Nanobody substitutions on a helical face of a MazG-like domain

The nanobody covers a mostly helical surface of an NTP pyrophosphohydrolase MazG-like domain-containing protein from the Terrabacteria group. Aromatic and aliphatic side chains cluster around a short loop at one end of this surface, and the helix leaving the loop runs on into a glutamate-rich stretch. All structures and binding effects described here are computed, and none has been measured.

Target: MRLQEVQEQVDAWIREHGGYWPEWVLLARLTEEVGEVAAALQRLRGYRPYASQADLAEEVGDVLFILAAFANAQGLHLEECLRQALRKYTQRASTG

Starting nanobody: QVQLQESGGGLVQAGGSLRLSCAASGYSVSSRITGWYRQAPGKEREFVAAINRGGITFYADSVKGRFTISRDNAKNTVYLQMNSLKPEDTAVYYCAAYGSKSDWSIYWGQGTQVTVSS

Predicted starting complex, target first:
């Protein structure tokens, strides 16, 4: 699935389910979902009777969903954002 | 069941202050994003402020610097301190709790009237 298709599917879902949250709430939710990934990994590595790889995968999916929602709300294209970051990282590695 | 009960509204002179309270039940105010919206007559409900699970706060531009959202986890209550009130702040103020995980719902309180006279 291409990043453009990811953003389009998230947009369609949100519009069918009441529309976008305010940009500040989307940002708040994004920061929290990243924390949920960390917590899920910690539970999985820390021996928990109910921890599972499926729970970690769920939290990663939530991060992707919210990141796409935030990008849509800001008019950002995730593919271009990533290309710019990779160009920047590659240039820094070359110069050292 | 998520339930939210607002209080603290009333009539106040321009330049004055009010503190709204939102008593929550059915969830912990530290476990979801909780916020405030307002709706003036003839207008759509608009975002005012939110506080996330970690205690980070967010504000609409129109209230930034004048309003402060906070919470008391022991009382399971979220507050909106409103200072330097203007007639434009006149509205019904609603407390809102946001869904978690795949729950894209917003749960609303009944609202409390704030009237700012000039």
């Amino acid at each position: 699935m291409r990043l453009q298709e990811v953003q389009e599917q998230v947009d369609a879902w949100i519009r069918e389910h009441g529309g976008y949250w305010p940009e500040w709430v989307l940002l708040a939710r994004l920061t929290e979902e990243v924390g949920e990934v960390a917590a899920a990994l910690q539970r999985l590595r820390g021996y928990r009777p109910y921890a599972s790889q499926a729970d970690l995968a769920e939290e990663v999916g939530d991060v992707l969903f919210i990141l796409a929602a935030f990008a849509n709300a800001q008019g950002l294209h995730l593919e271009e954002c990533l290309r710019q970051a990779l160009r920047k990282y590659t240039q820094r590695a070359s110069t050292g | 069941q998520v339930q939210l009960q607002e209080s603290g509204g009333g009539l106040v002179q321009a330049g004055g202050s009010l503190r709204l309270s939102c008593a929550a039940s059915g969830y912990s105010v530290s476990s979801r994003i909780t916020g405030w919206y307002r709706q003036a007559p003839g207008k759509e409900r608009e975002f005012v402020a939110a506080i996330n699970r970690g205690g980070i706060t967010f504000y609409a531009d129109s209230v930034k610097g004048r309003f402060t959202i906070s919470r008391d986890n022991a009382k399971n209550t979220v507050y909106l301190q409103m200072n330097s009130l203007k007639p434009e702040d006149t509205a019904v103020y609603y407390c809102a709790a946001y869904g978690s995980k795949s729950d894209w719902s917003i749960y609303w309180g009944q609202g409390t009237q704030v009237t700012v006279s000039s």

Residues are numbered sequentially along each chain, with no antibody numbering scheme. Every substitution is in the nanobody, and each mutant is built on and compared with the incumbent, the best design so far.

F58L replaces a CDR2 phenylalanine that rests against the target's Trp24, Leu27 and Ala28. The mutant is predicted to bind worse. It cannot be placed reliably on the target, but leucine plausibly covers less of this hydrophobic patch than a flat ring does.

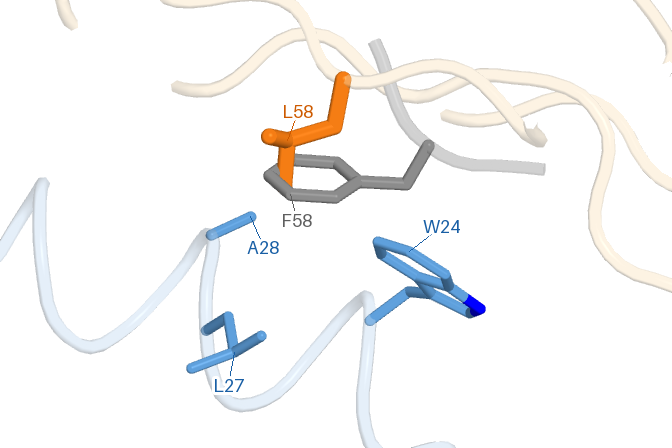
F58L beside target Trp24, Leu27 and Ala28, with the old side chain gray, the new one orange and target residues blue. The close-ups each come from a single predicted structure, whose polar contacts are dashed; some don't hold up in repeat predictions, and the text doesn't count them.

G54A adds a methyl group to a CDR2 glycine that only grazes the target's Glu32. Predicted binding is about the same, so the incumbent stays. The nanobody's Asn52 gains a hydrogen bond to target Thr31, but the alanine makes no lasting contact and is probably too short to reach the helix.

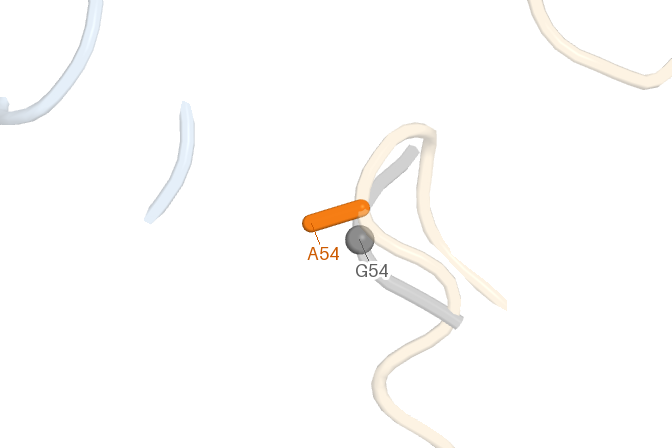
G54A, with no target residue near enough to be drawn.

K101I removes a CDR3 lysine that forms a salt bridge with target Glu59 and hydrogen-bonds through its backbone to Arg29. The mutant is expected to bind about as well and is not kept. Isoleucine lies against the target's Glu33, Asp62, Phe65 and Ile66. Within the nanobody, Asn52 gains the bond to target Thr31 and Trp104 loses its backbone bond to target Trp21. New packing may roughly offset the lost polar interactions.

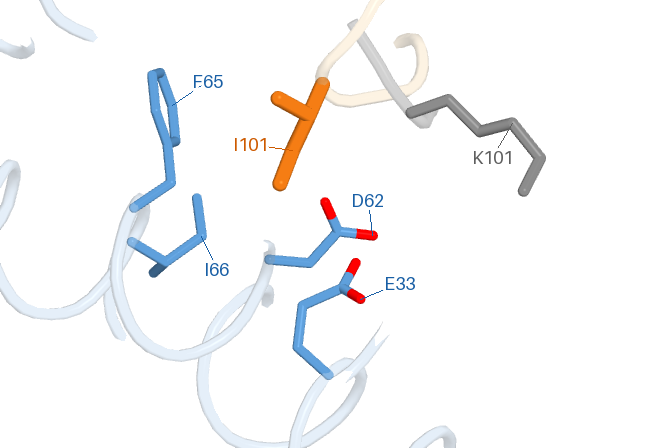
K101I, with the old binder laid onto the new pose, near target Glu33, Asp62, Phe65 and Ile66.

G99L/I106W enlarges two CDR3 residues: Gly99, whose backbone bonds to target Arg29, and Ile106, which touches target Trp21. The pair is expected to make a weaker binder. No dependable pose emerges; crowding of the loop is possible, but neither substitution can be singled out.

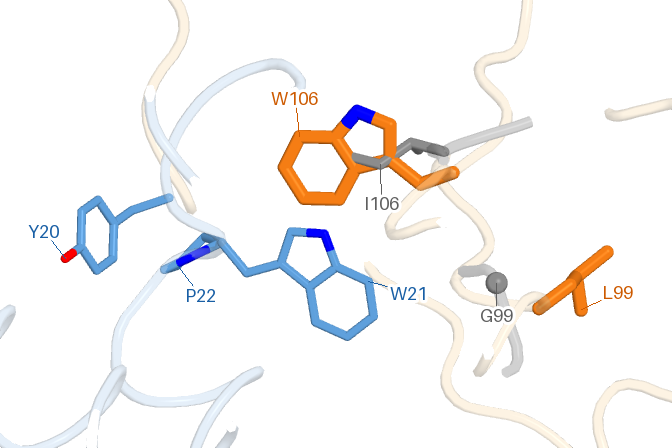
G99L/I106W near target Tyr20, Trp21 and Pro22.

G54W returns to the glycine at the edge of target Glu32. This mutant is predicted to bind more tightly and becomes the incumbent. Tryptophan lies along the target's Glu32, Gly35 and Glu36 and hydrogen-bonds to the Glu32 backbone. Nanobody Asn52 also settles against target Ala28, bonding to its backbone and to Thr31, while Ile33 loses touch with Glu32 and Gly99 loses its Arg29 bond. Having no side chain, target Gly35 probably leaves room for a broad ring to reach the helix where alanine could not.

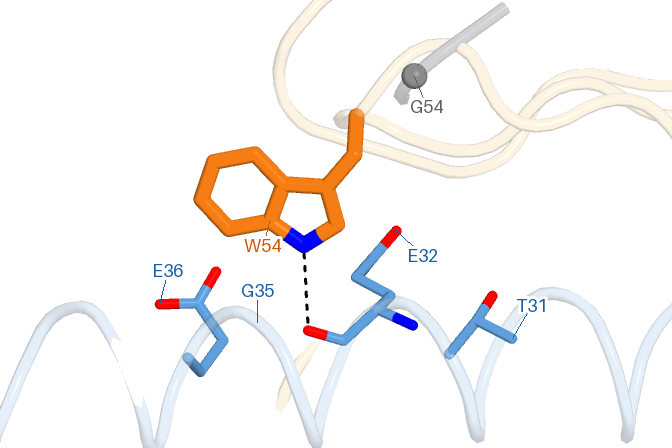
G54W against target Thr31, Glu32, Gly35 and Glu36.

N52S shortens the CDR2 asparagine that now bonds to target Thr31 and the Ala28 backbone and touches Glu32. Binding is predicted to be worse. Serine only brushes Ala28 and Glu32, and the neighbouring nanobody Trp54 loses its hydrogen bond and its contact with target Glu36. The amide's reach seems to help seat the whole loop.

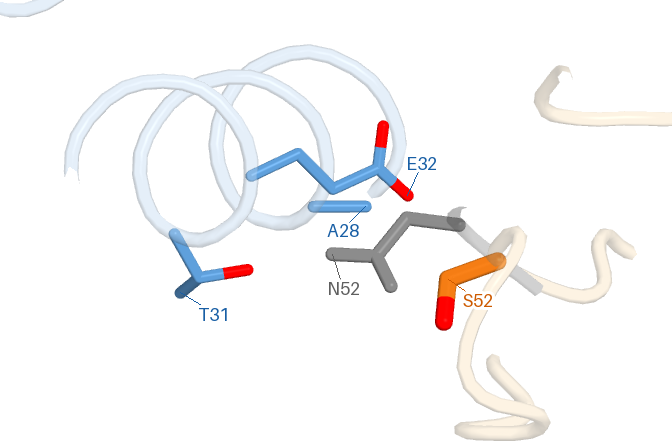
N52S beside target Ala28, Thr31 and Glu32.

W104L alters the CDR3 tryptophan nestled among the target's Trp13, Ile14, His17, Trp21, Leu26, Phe65 and Ile66, with hydrogen bonds to the Gly19 backbone and, through its own backbone, to Trp21. The mutant is predicted to bind far more weakly. Its position on the target is uncertain. Leucine is hydrophobic too, but presumably underfills the pocket, and it has no ring NH to donate.

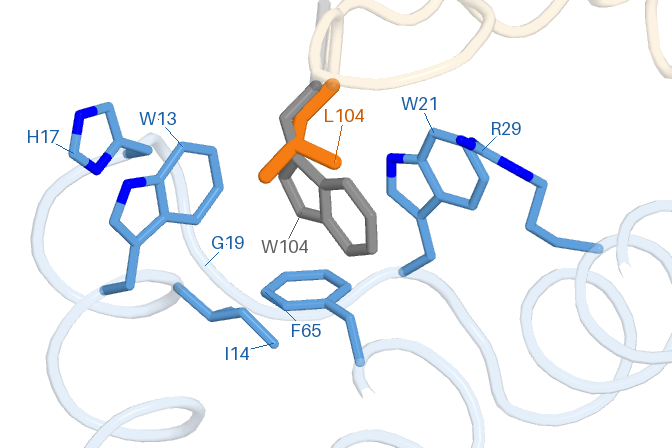
W104L among target Trp13, Ile14, His17, Gly19, Trp21 and Phe65.

I33L/Y98F changes a CDR1 isoleucine touching target Val25, Ala28 and Arg29, and a CDR3 tyrosine touching Trp21 and Val25. A weaker binder is expected. Leucine gives up Val25, which the nanobody's Tyr37 picks up, and phenylalanine keeps the tyrosine's partners. Nanobody Gly99 regains its Arg29 bond while Asn52 packs less against Ala28. These mixed shifts do not show which substitution is responsible.

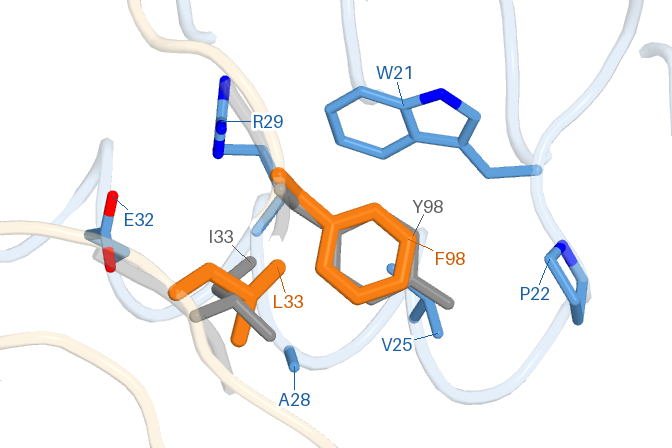
I33L/Y98F near target Trp21, Val25, Ala28 and Arg29.

I33L/R53K pairs the same CDR1 substitution with one at CDR2 Arg53, which lies against target Glu32 and Glu36, bonds through its backbone to the first and forms a salt bridge with the second. The mutant is predicted to bind better, and both substitutions carry forward. Lysine preserves the arginine's interactions, leucine touches Ala28 and Arg29, and nanobody Gly99 recovers its bond to Arg29. A subtly better fit is plausible, though the credit cannot be divided.

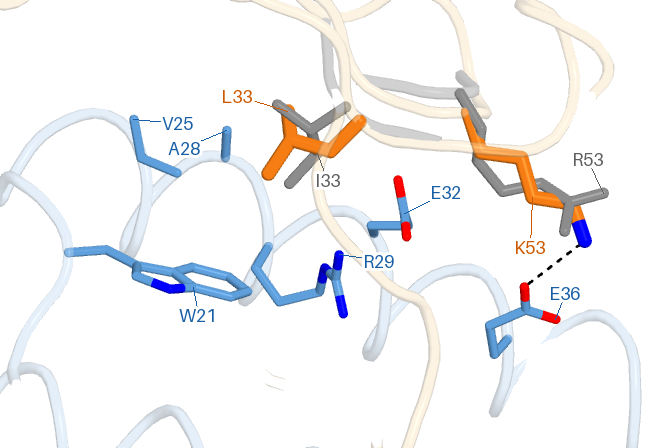
I33L/R53K along target Val25, Ala28, Arg29, Glu32 and Glu36.

W54L/Y98I replaces two aromatics, the tryptophan over target Glu32, Gly35 and Glu36 and the tyrosine against Trp21 and Val25. This is expected to be a much weaker binder. The modelling finds no trustworthy arrangement. Losing broad surfaces in both CDR2 and CDR3 is a likely cause, with each share unknown.

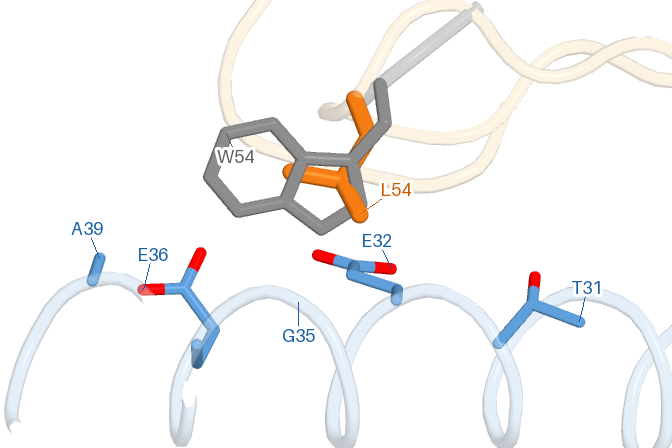
W54L beside target Thr31, Glu32, Gly35, Glu36 and Ala39.

S100Q/W104V changes a CDR3 serine in faint contact with target Arg29, together with the tryptophan in the hydrophobic pocket. It is predicted to bind far worse, and no pose is convincing. Since W104L alone was so costly, the still smaller valine is the likelier cause, although the glutamine is untested by itself.

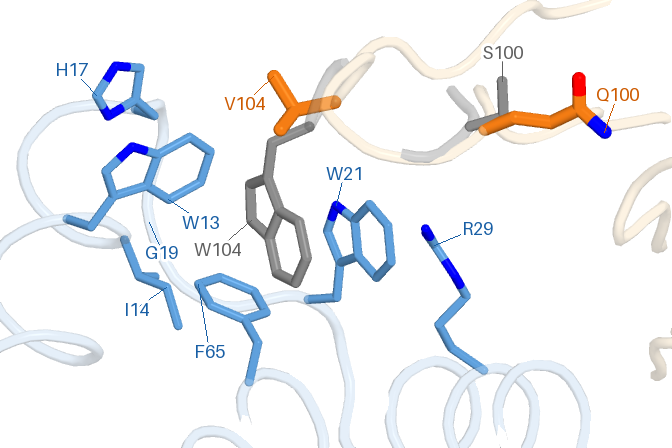
S100Q/W104V near target Trp13, Ile14, Trp21, Arg29 and Phe65.

F58L is now made on the present incumbent, where the ring still touches target Trp24, Leu27 and Ala28. The mutant is predicted to bind more weakly. Leucine keeps Leu27 and Ala28 but misses Trp24, and the nanobody's framework Phe47 loses target Pro22. This supports the idea that the ring is needed to span the patch.

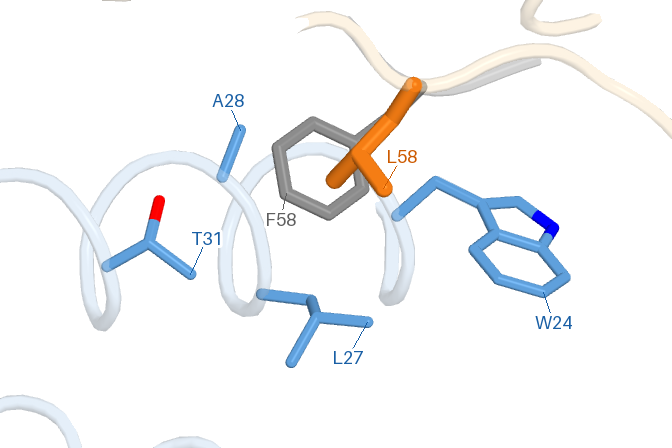
F58L near target Trp24, Leu27, Ala28 and Thr31.

N52D puts a carboxylate in place of the amide that bonds to target Thr31 and the Ala28 backbone. A far weaker binder is expected. Aspartate retains only contact with Glu32, and the nanobody's Leu33, Phe47 and Phe58 lose target Arg29, Pro22 and Trp24, respectively. Aspartate cannot donate to a backbone carbonyl and is probably repelled by Glu32, which would explain a heavier cost than serine's.

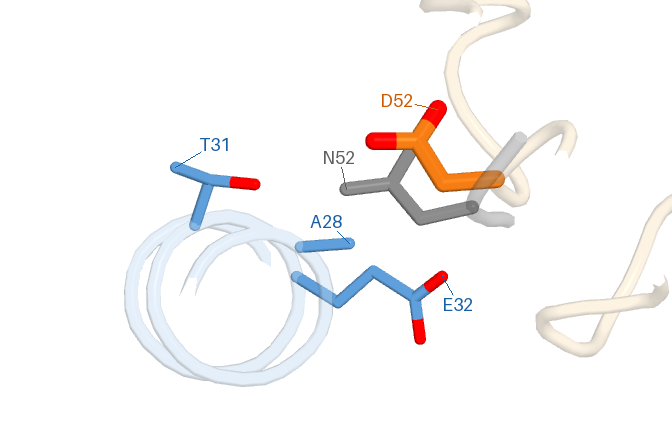
N52D beside target Ala28, Thr31 and Glu32.

I106V trims a CDR3 residue that by now only skims target Trp21. Predicted binding is essentially unchanged, and the incumbent stands. Valine makes the same marginal contact, so the missing methyl group apparently does little.

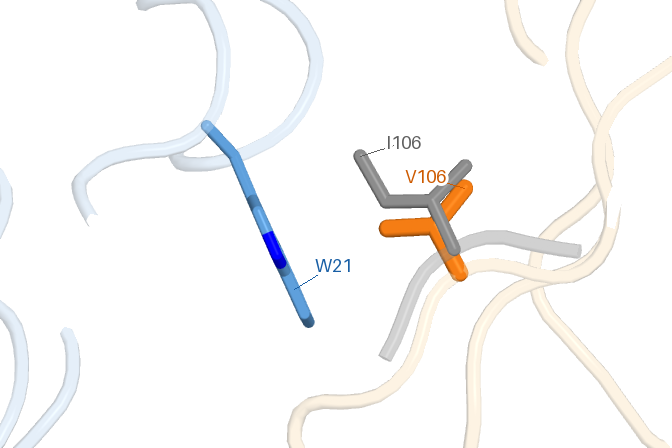
I106V next to target Trp21.

K53Y exchanges the lysine that bonds through its backbone to target Glu32 and pairs with Glu36. The mutant is predicted to bind worse. Tyrosine still touches both glutamates but makes neither the hydrogen bond nor the salt bridge. This acidic stretch appears to prefer a positive charge, which both arginine and lysine supply.

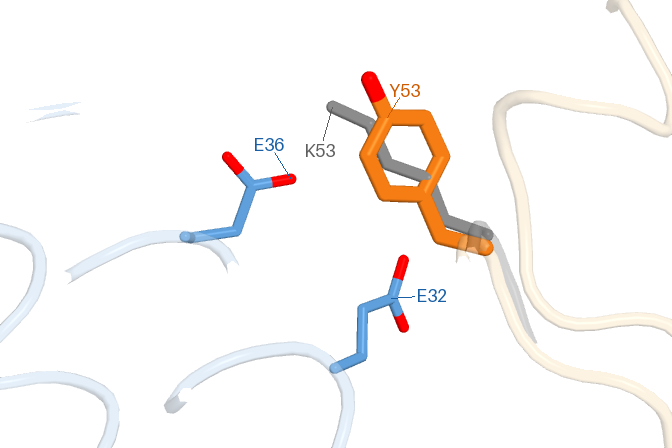
K53Y beside target Glu32 and Glu36.

F58L/I106L changes the ring on the target's Trp24 patch and the isoleucine at the edge of Trp21. Together they are predicted to bind much more weakly. Leu58 again misses Trp24, and Leu106 has no stable contact. Nanobody Phe47 loses target Pro22 and Val25, and Trp104 loses its backbone bond to Trp21. The drop exceeds that of F58L alone, suggesting that leucine at 106 adds a cost here that valine by itself did not.

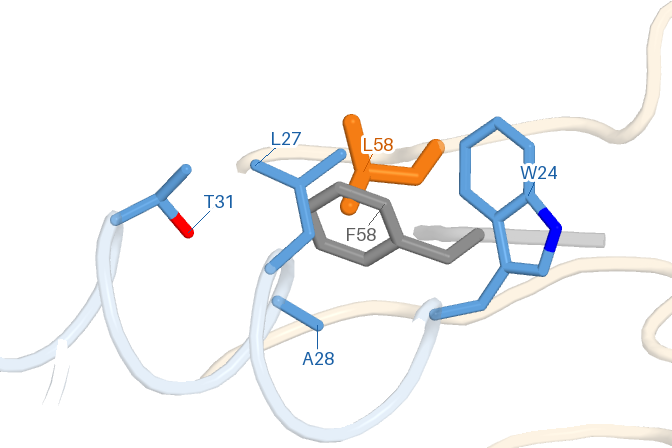
F58L near target Trp24, Leu27, Ala28 and Thr31.

Y98F, on its own, removes the hydroxyl from the tyrosine against target Trp21 and Val25. The result is expected to be a weaker binder. The ring keeps both partners, yet nanobody Phe47 loses target Pro22 and Phe58 loses Trp24. The hydroxyl's role is not evident from the contacts, but its removal may also account for the earlier I33L/Y98F result.

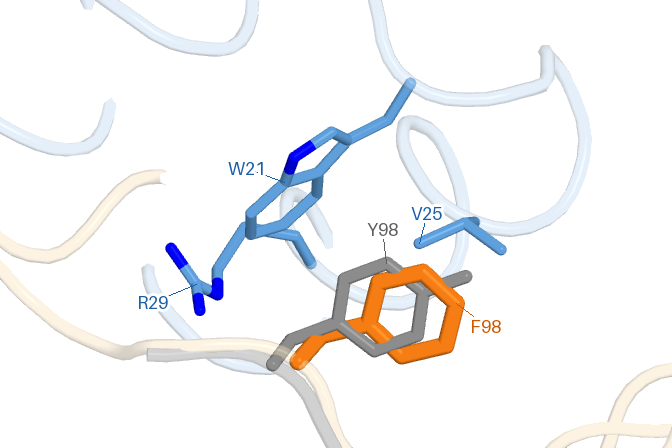
Y98F near target Trp21, Val25 and Arg29.

T34H changes a CDR1 threonine with no persistent target contact. The mutant is predicted to bind more tightly and takes over as the incumbent. Histidine makes no steady contact either, and nanobody Trp104 loses its backbone bond to target Trp21. The contacts do not explain the gain, which may arise within the nanobody.

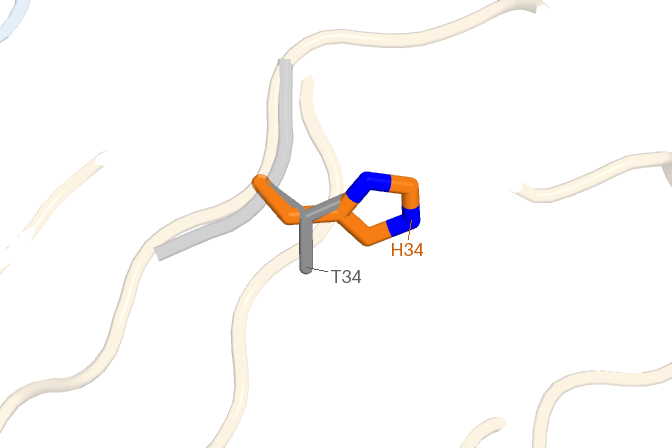
T34H, with no target residue close enough to be drawn.

L33V shortens the CDR1 leucine lying on target Ala28 and Arg29. Binding is predicted to be worse, so leucine stays. Valine keeps both partners, but nanobody Phe47 loses target Pro22. The nanobody's Ile56 now touches target Thr31, and Lys101 bonds to Arg29 and pairs with Glu58. The smaller side chain may let the nanobody shift into a poorer overall fit despite these additions.

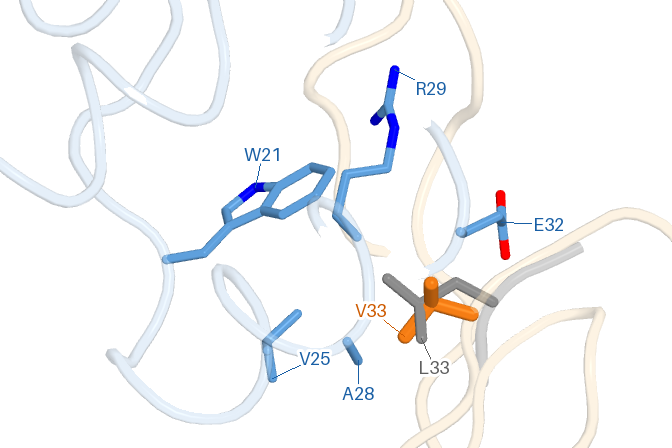
L33V near target Val25, Ala28, Arg29 and Glu32.

The best design overall is I33L/T34H/R53K/G54W. It is predicted to bind far better than the starting nanobody, with moderate confidence in the modelled interface.

Final nanobody: QVQLQESGGGLVQAGGSLRLSCAASGYSVSSRLHGWYRQAPGKEREFVAAINKWGITFYADSVKGRFTISRDNAKNTVYLQMNSLKPEDTAVYYCAAYGSKSDWSIYWGQGTQVTVSS

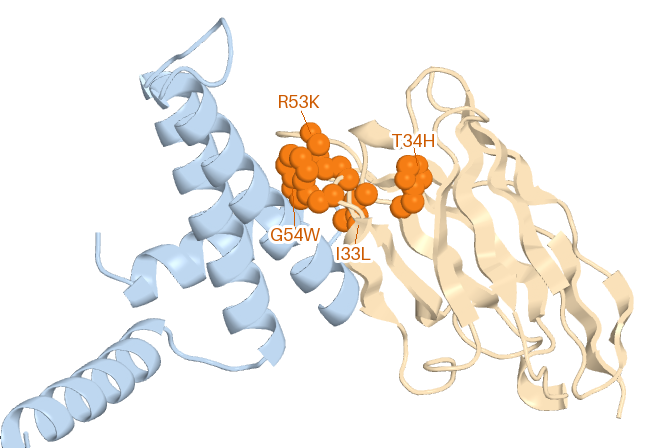
The final complex, with the target pale blue, the nanobody pale orange and side chains that differ from the start as orange spheres.

The predictions favor a binder that holds both ends of this surface. At the hydrophobic end, they favor tryptophan at nanobody position 104 in the pocket around target Trp13, Trp21 and Phe65, phenylalanine at 58 across Trp24, Leu27 and Ala28, and tyrosine at 98 against Trp21 and Val25. Framework Tyr37 and Phe47 cover target Pro22, though neither was varied. Along the helix, the favored nanobody residues are leucine over valine at 33, asparagine at 52 for its hydrogen bonds, a positive charge at 53 facing target Glu36, and tryptophan at 54 over Gly35. Histidine at 34 is preferred for unclear reasons, while isoleucine at 101 and valine at 106 are tolerated without gain. The predictions argue against swapping the interface aromatics for smaller aliphatic residues, enlarging 99 and 106 together, removing the charge at 53, and placing an acid at 52 beside the target's Glu32.